Scientist: A tryptophan sits in a loop at the site we're discussing, on a KTSC domain-containing protein from Colwelliaceae. The binder is an antibody Fv.

The target, possibly one domain of the protein, is: MPKIKIVHDRNTQDYARVRITNETREELLCYVAINGYKIKFRLPPLNSSKWYKATDTRFNSSHFSTWCDYMELYPQYQKKRF

The starting design is: VH: QVQLQESGPGLVKPSETLSLTCTVSGFSLTNAAAHWVRQAPGKGLEWLGVIHYDGDTDYNTPFTSRLTISVDTSKNQFSLKLSSVTAADTAVYYCAREQLHYFDHWGQGTLVTVSS VL: EIVLTQSPDFQSVTPKEKVTITCRASQSVGNDLHWYQQKPDQSPKLLIKHATTLQSGIPSRFSGSGSGTDFTLTINSLEAEDAATYYCQQTGSKPPTFGQGTKLEIK

This is the structural model for those sequences.
């Protein structure tokens, strides 16, 4: 598993949100999922993602699913624009 | 070797738009966040805004109505436009690259003077 | 917005002496506090990242300490080329902010 940092908080409108930081020197493929919706994205070396926000104020940090792995292992996604 | 270089006119008239370009080499703007910071003569550093690797922008609050940061990834350049300038906008303008929240490389800076 | 207050604003120092510059944040910034050196007519140069980590290529006479709200930059044996203005920067909370600067001169 790549070295990543996951941070949860709430925005000013009280929606739970998550941000993933890539602490490796490799490009990662990541996803964030909540309430049946899944967003995949690339995460360059030594960068943080945007904040991904829940769609309802009733959600909390435990409702997020997150995953990252090395992009080089997924050639089918290496040409996609995210 | 990472390099950043600011360019643009050194003199801008009041009420007009200040426009600057930062050309980068040794890294891609699709892989790093890049910032604009300015310094009025004899004063400290003031953060203006950032363009993130995915193209999203954030601006310092006093500038949200006047500042636009954009990127041309094919040229590896990002730009600053600051509208309705006054003498208070006279400063040296820097671009800088971010890694893990610190600014590890800076351009040389370009002086912009706002004068009639 | 987090305000960073540096002390002193100005210091005139004899070469080979130890110099201490402090930076106090109005709220905790964890270790997201960085130090920059700016010589006259030059751009800022990163010295210390994340409060304590020396940037590659920076002389070992520079060191940083602290966490939370109170941070210190130390120059252990001042050299003539260290005459500059020093800035702390926090990136723990948006927007990033800088201290007002500390100007060091050589006696």

Colleague: Whether a mutation helps or hurts binding is a computed prediction, as is every structure, and no measurement confirms either. HC and LC mark the antibody's heavy and light chains, and numbering runs sequentially along each chain.

Scientist: We begin with A to Y at position 32 of HC, in CDR-H1, where alanine just grazes target N47. What happens?

Colleague: It ranks far worse than the start, which remains our template, the best design so far. No reliable pose emerges, so I can only suspect that the ring lacks room.

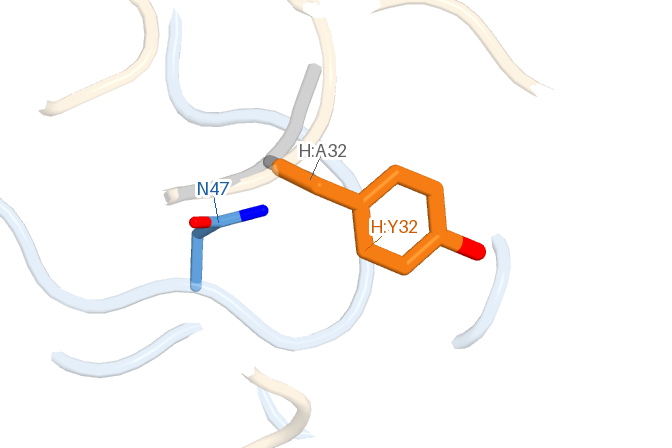
HC A to Y at position 32, overlaid on the earlier pose near target N47, with the old side chain gray, the new orange and the target blue. Dashes in these pictures mark polar contacts in a single prediction; the discussion ignores those that don't recur across predictions.

Scientist: And K to Q at position 94 of LC? That CDR-L3 lysine has no consistent target contact.

Colleague: The variant is predicted to bind better and becomes the template. Glutamine has no lasting contact either, although HC Y53 now rests against target R42. Removing a positive charge may help, but the local contacts don't explain the gain.

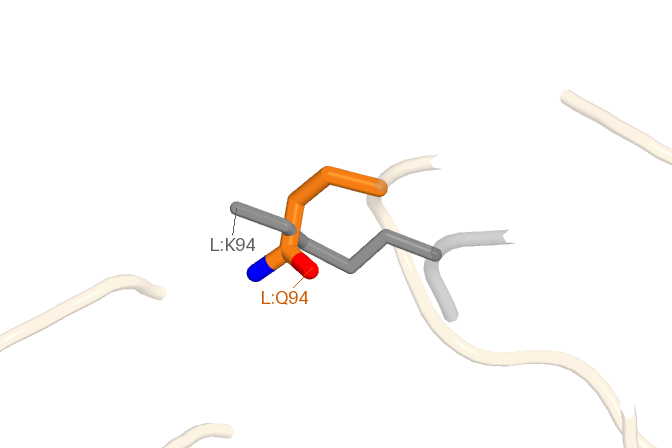
LC K to Q at position 94, with no target residue near enough to draw.

Scientist: HC Y53, in CDR-H2, lies against target R42, L43, P44 and N47 and hydrogen-bonds to R42's backbone. What about Y to L at position 53?

Colleague: That is predicted to destabilize the complex greatly, and no dependable pose remains. Leucine has neither the flat ring nor the hydroxyl, and its shape may fit poorly.

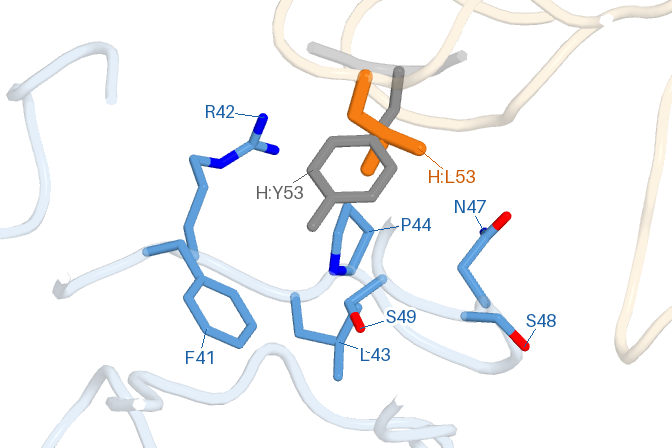
HC Y to L at position 53, beside target R42, L43, P44 and N47.

Scientist: And replacing that same tyrosine with an acid, Y to E at position 53 of HC?

Colleague: It ranks far worse, again without a trustworthy pose. Burying a charge beside target L43 and P44 could be costly.

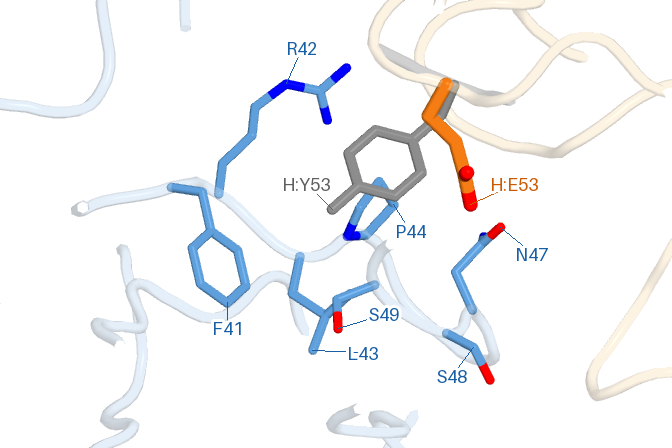
HC Y to E at position 53, overlaid on the earlier pose near target R42, L43 and P44.

Scientist: What about something smaller there, Y to V at position 53 of HC?

Colleague: It ranks about level, so tyrosine stays. Valine touches only target P44, and HC Q99 loses target L46. However, HC H52 and D56 now reach target K50, and HC H101 hydrogen-bonds to target R19. Those gains may compensate, so losing the ring cannot alone explain leucine and glutamate.

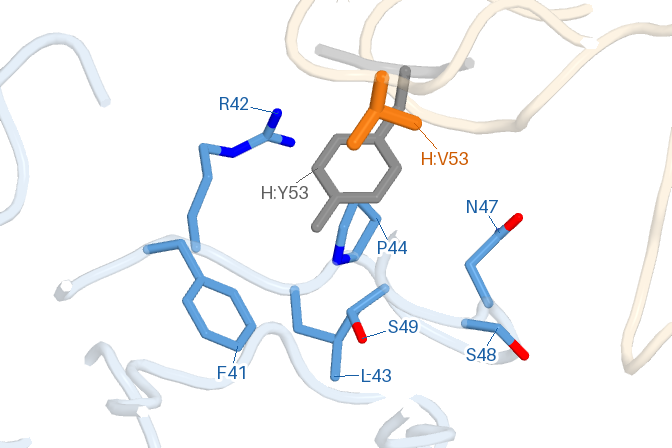
HC Y to V at position 53, beside target R42, L43 and P44.

Scientist: HC Q99, in CDR-H3, leans on target L46. How does Q to F at position 99 fare?

Colleague: Predicted binding is about unchanged, and the template stands. Phenylalanine also meets target L46. Contacts form with target K50 and R19, but HC Y53 loses target N47 and HC L100 loses its backbone hydrogen bond to target L46. The changes may cancel.

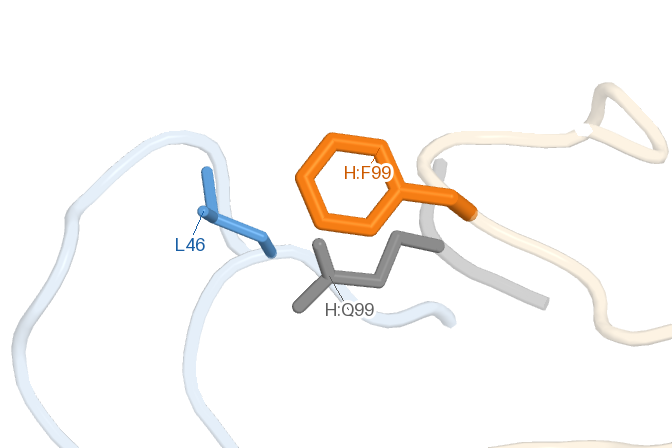
HC Q to F at position 99, beside target L46.

Scientist: Next is H to Y at position 52 of HC, where the CDR-H2 histidine makes no regular contact.

Colleague: This is predicted to stabilize the complex and is carried forward. Tyrosine lies against target S49 and K50, probably because its longer side chain spans a gap. HC D56 also gains contact with target K50, and HC H101 with target R19.

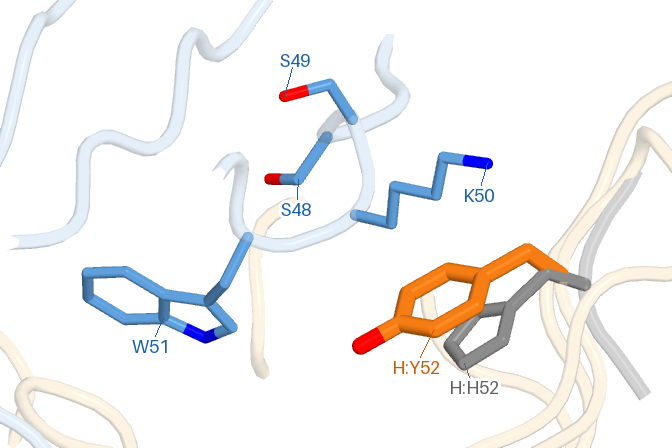
HC H to Y at position 52, beside target S49 and K50.

Scientist: In this template, nearby HC D54 only brushes target K50. What does D to Y at position 54 do?

Colleague: The ranking hardly moves, so aspartate stays. The ring settles on target S49 and K50, but the pose shifts: HC Y52 and D56 lose target K50, and HC Y53 stops packing against target R42. It seems to trade one set of contacts for another.

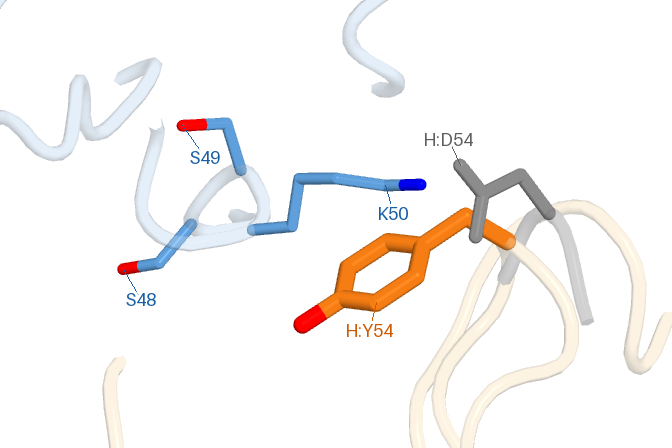
HC D to Y at position 54, beside target S48, S49 and K50.

Scientist: Suppose the ring on target S49 and K50 becomes an amide, Y to Q at position 52 of HC?

Colleague: That variant is predicted to bind worse. Glutamine merely skims target S48, and HC H101 loses hydrogen bonds to target R19 and T21. Tyrosine's broad face apparently suits this spot better than either glutamine or histidine.

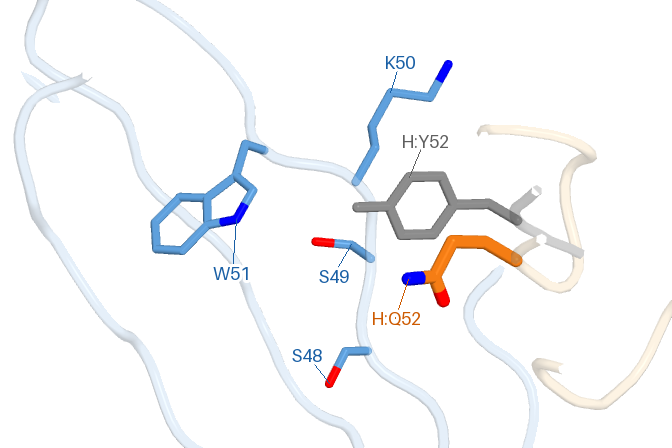
HC Y to Q at position 52, beside target S48, S49 and K50.

Scientist: HC A33, in CDR-H1, lightly touches target N47. What comes of A to Y at position 33?

Colleague: It ranks far worse and is dropped. The pose is uncertain, but crowding is plausible where a loop runs so close to the target.

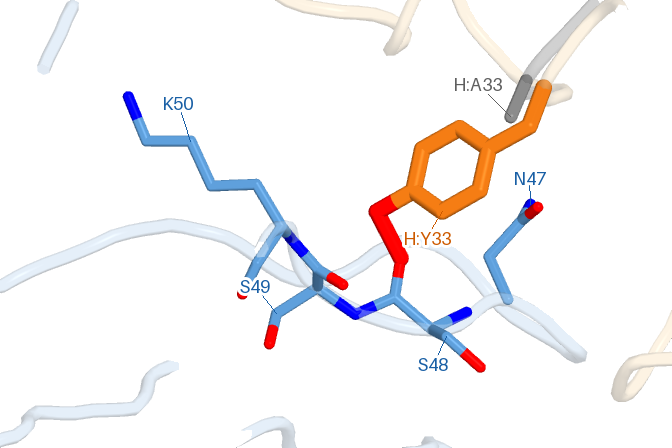
HC A to Y at position 33, beside target N47, S48, S49 and K50.

Scientist: HC H101, in CDR-H3, hydrogen-bonds to target R19, T21 and S48 and presses against the first two. What about H to T at position 101?

Colleague: It is predicted to bind far better and becomes the template. Threonine scarcely reaches those three residues, so contacts don't explain the result. Perhaps the smaller side chain relieves crowding, or histidine's bonds don't repay the cost of shedding its water.

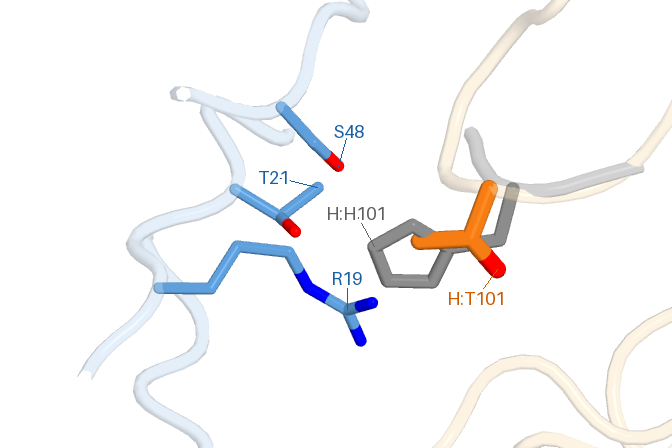
HC H to T at position 101, beside target R19, T21 and S48.

Scientist: LC Q94 now hydrogen-bonds to target D9 and R17 through its backbone, and both rests on and hydrogen-bonds to the target tryptophan, W51. And Q to L at position 94?

Colleague: The two rank alike, so glutamine stays. Leucine keeps the backbone bonds and lies against target R17 and W51, perhaps offsetting the lost hydrogen bond. Both are neutral, which may suit the neighborhood of an arginine better than lysine does.

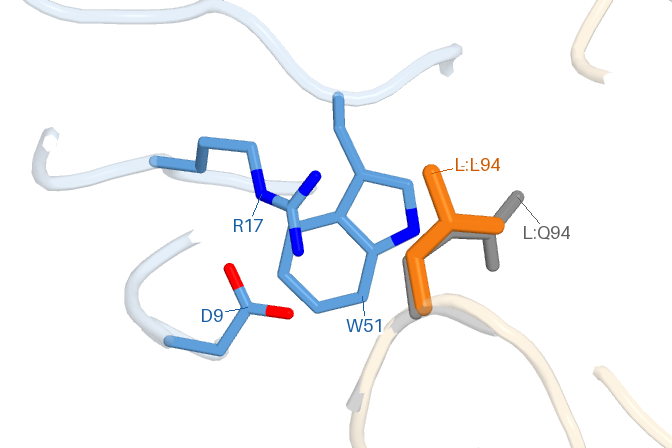
LC Q to L at position 94, beside target D9, R17 and W51.

Scientist: LC N31, in CDR-L1, hydrogen-bonds to target K5. How does N to D at position 31 compare?

Colleague: Predicted stability is much the same, and the template holds. Aspartate forms a salt bridge with target K5, but the cost of pulling charges from water may absorb any benefit.

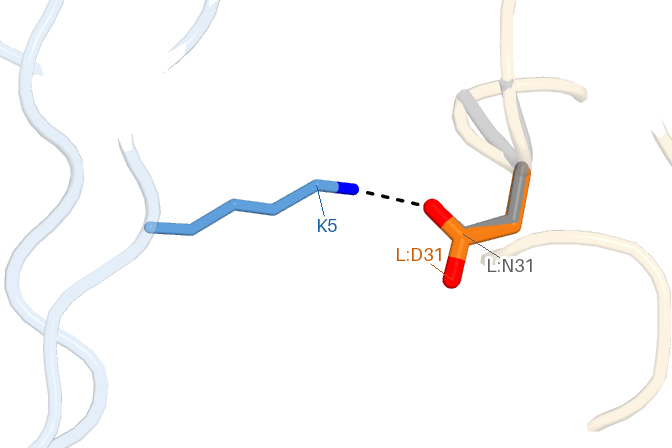
LC N to D at position 31, beside target K5.

Scientist: This round has S to H at position 93 of LC, in CDR-L3. Serine touches and hydrogen-bonds to target D9.

Colleague: It ranks about even and isn't kept. Histidine still touches target D9 without the hydrogen bond, suggesting that bond contributes little.

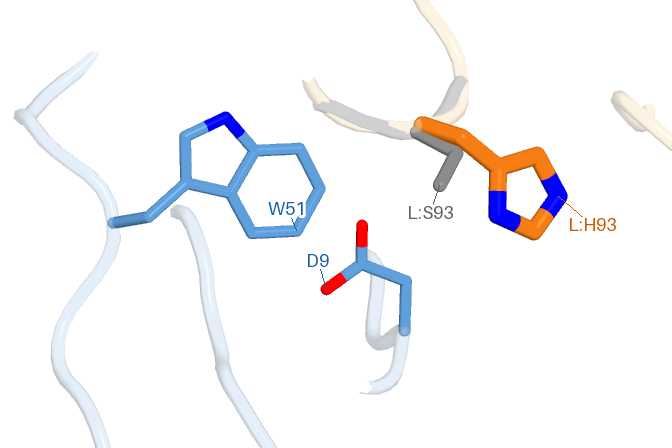
LC S to H at position 93, beside target D9 and W51.

Scientist: HC D54 forms a salt bridge with target K50 in the current template. What about D to S at position 54?

Colleague: Predicted binding barely changes, and aspartate stays. Serine makes no persistent contact, so the bridge looks dispensable, possibly because HC D56 also pairs with that lysine.

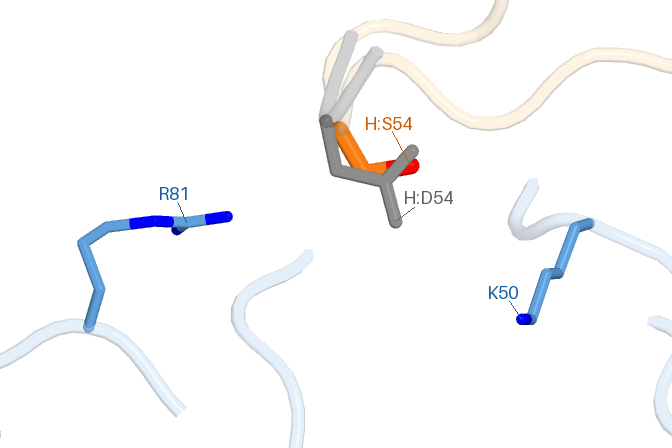
HC D to S at position 54, beside target K50 and R81.

Scientist: LC H50, in CDR-L2, has no settled target partner. What follows from H to Y at position 50?

Colleague: It ranks alongside the template, which stands. Tyrosine grazes target K5 and T21, while LC D32 loses its salt bridge to target R19. Any gain may be offset by that loss.

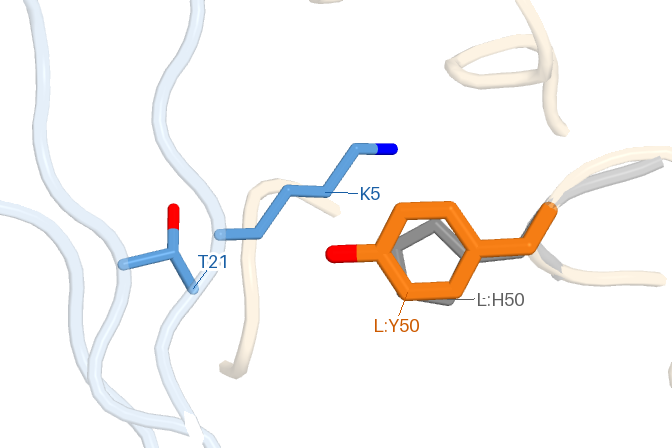
LC H to Y at position 50, beside target K5 and T21.

Scientist: And E to Q at position 98 of HC, where the CDR-H3 glutamate just brushes target S48?

Colleague: There is little predicted difference, so glutamate stays. Glutamine's backbone hydrogen-bonds to target N47 as HC N31 loses its own bond there. HC Y53 gains target S49, and HC L100 gains target T21 and S48, apparently without net benefit.

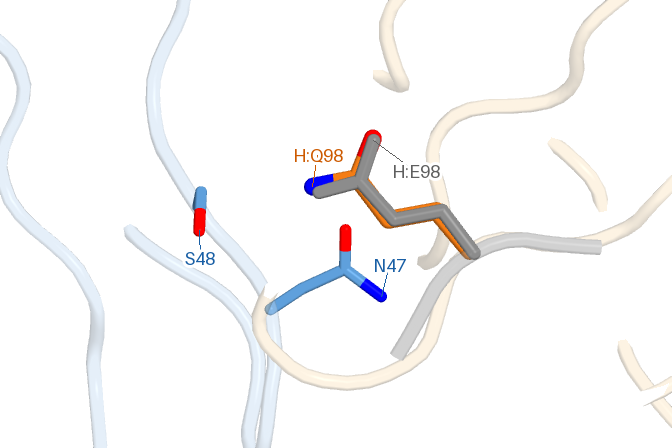
HC E to Q at position 98, beside target N47 and S48.

Scientist: Which design ranks best overall?

Colleague: The one combining K to Q at position 94 of LC with H to Y at position 52 and H to T at position 101 of HC. It ranks far better than the start, with a confidently predicted interface.

Its sequence is: VH: QVQLQESGPGLVKPSETLSLTCTVSGFSLTNAAAHWVRQAPGKGLEWLGVIYYDGDTDYNTPFTSRLTISVDTSKNQFSLKLSSVTAADTAVYYCAREQLTYFDHWGQGTLVTVSS VL: EIVLTQSPDFQSVTPKEKVTITCRASQSVGNDLHWYQQKPDQSPKLLIKHATTLQSGIPSRFSGSGSGTDFTLTINSLEAEDAATYYCQQTGSQPPTFGQGTKLEIK

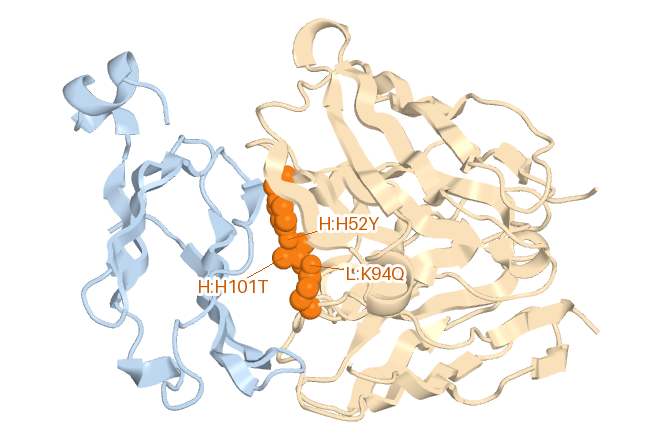
The whole final complex, with the target pale blue, the binder pale orange and side chains differing from the start as orange spheres.

Scientist: So what does this target want from a binder?

Colleague: The predictions favor tyrosine at HC 52 against target S49 and K50, compact threonine at HC 101 near target R19, and neutral glutamine or leucine at LC 94 beside target W51. HC Y53 covers target R42 through P44, though valine is tolerated, and HC Q99 and L100 cover target L46. Acids meet the target's basic residues, LC D32 at K5 and R19 and HC D54 and D56 at K50, although gaining or losing a single salt bridge changes little in these rounds.

They disfavor tyrosine in place of the small alanines at HC 32 and 33, leucine or glutamate at HC 53, and glutamine at HC 52. Fit appears to matter more than simply adding contacts.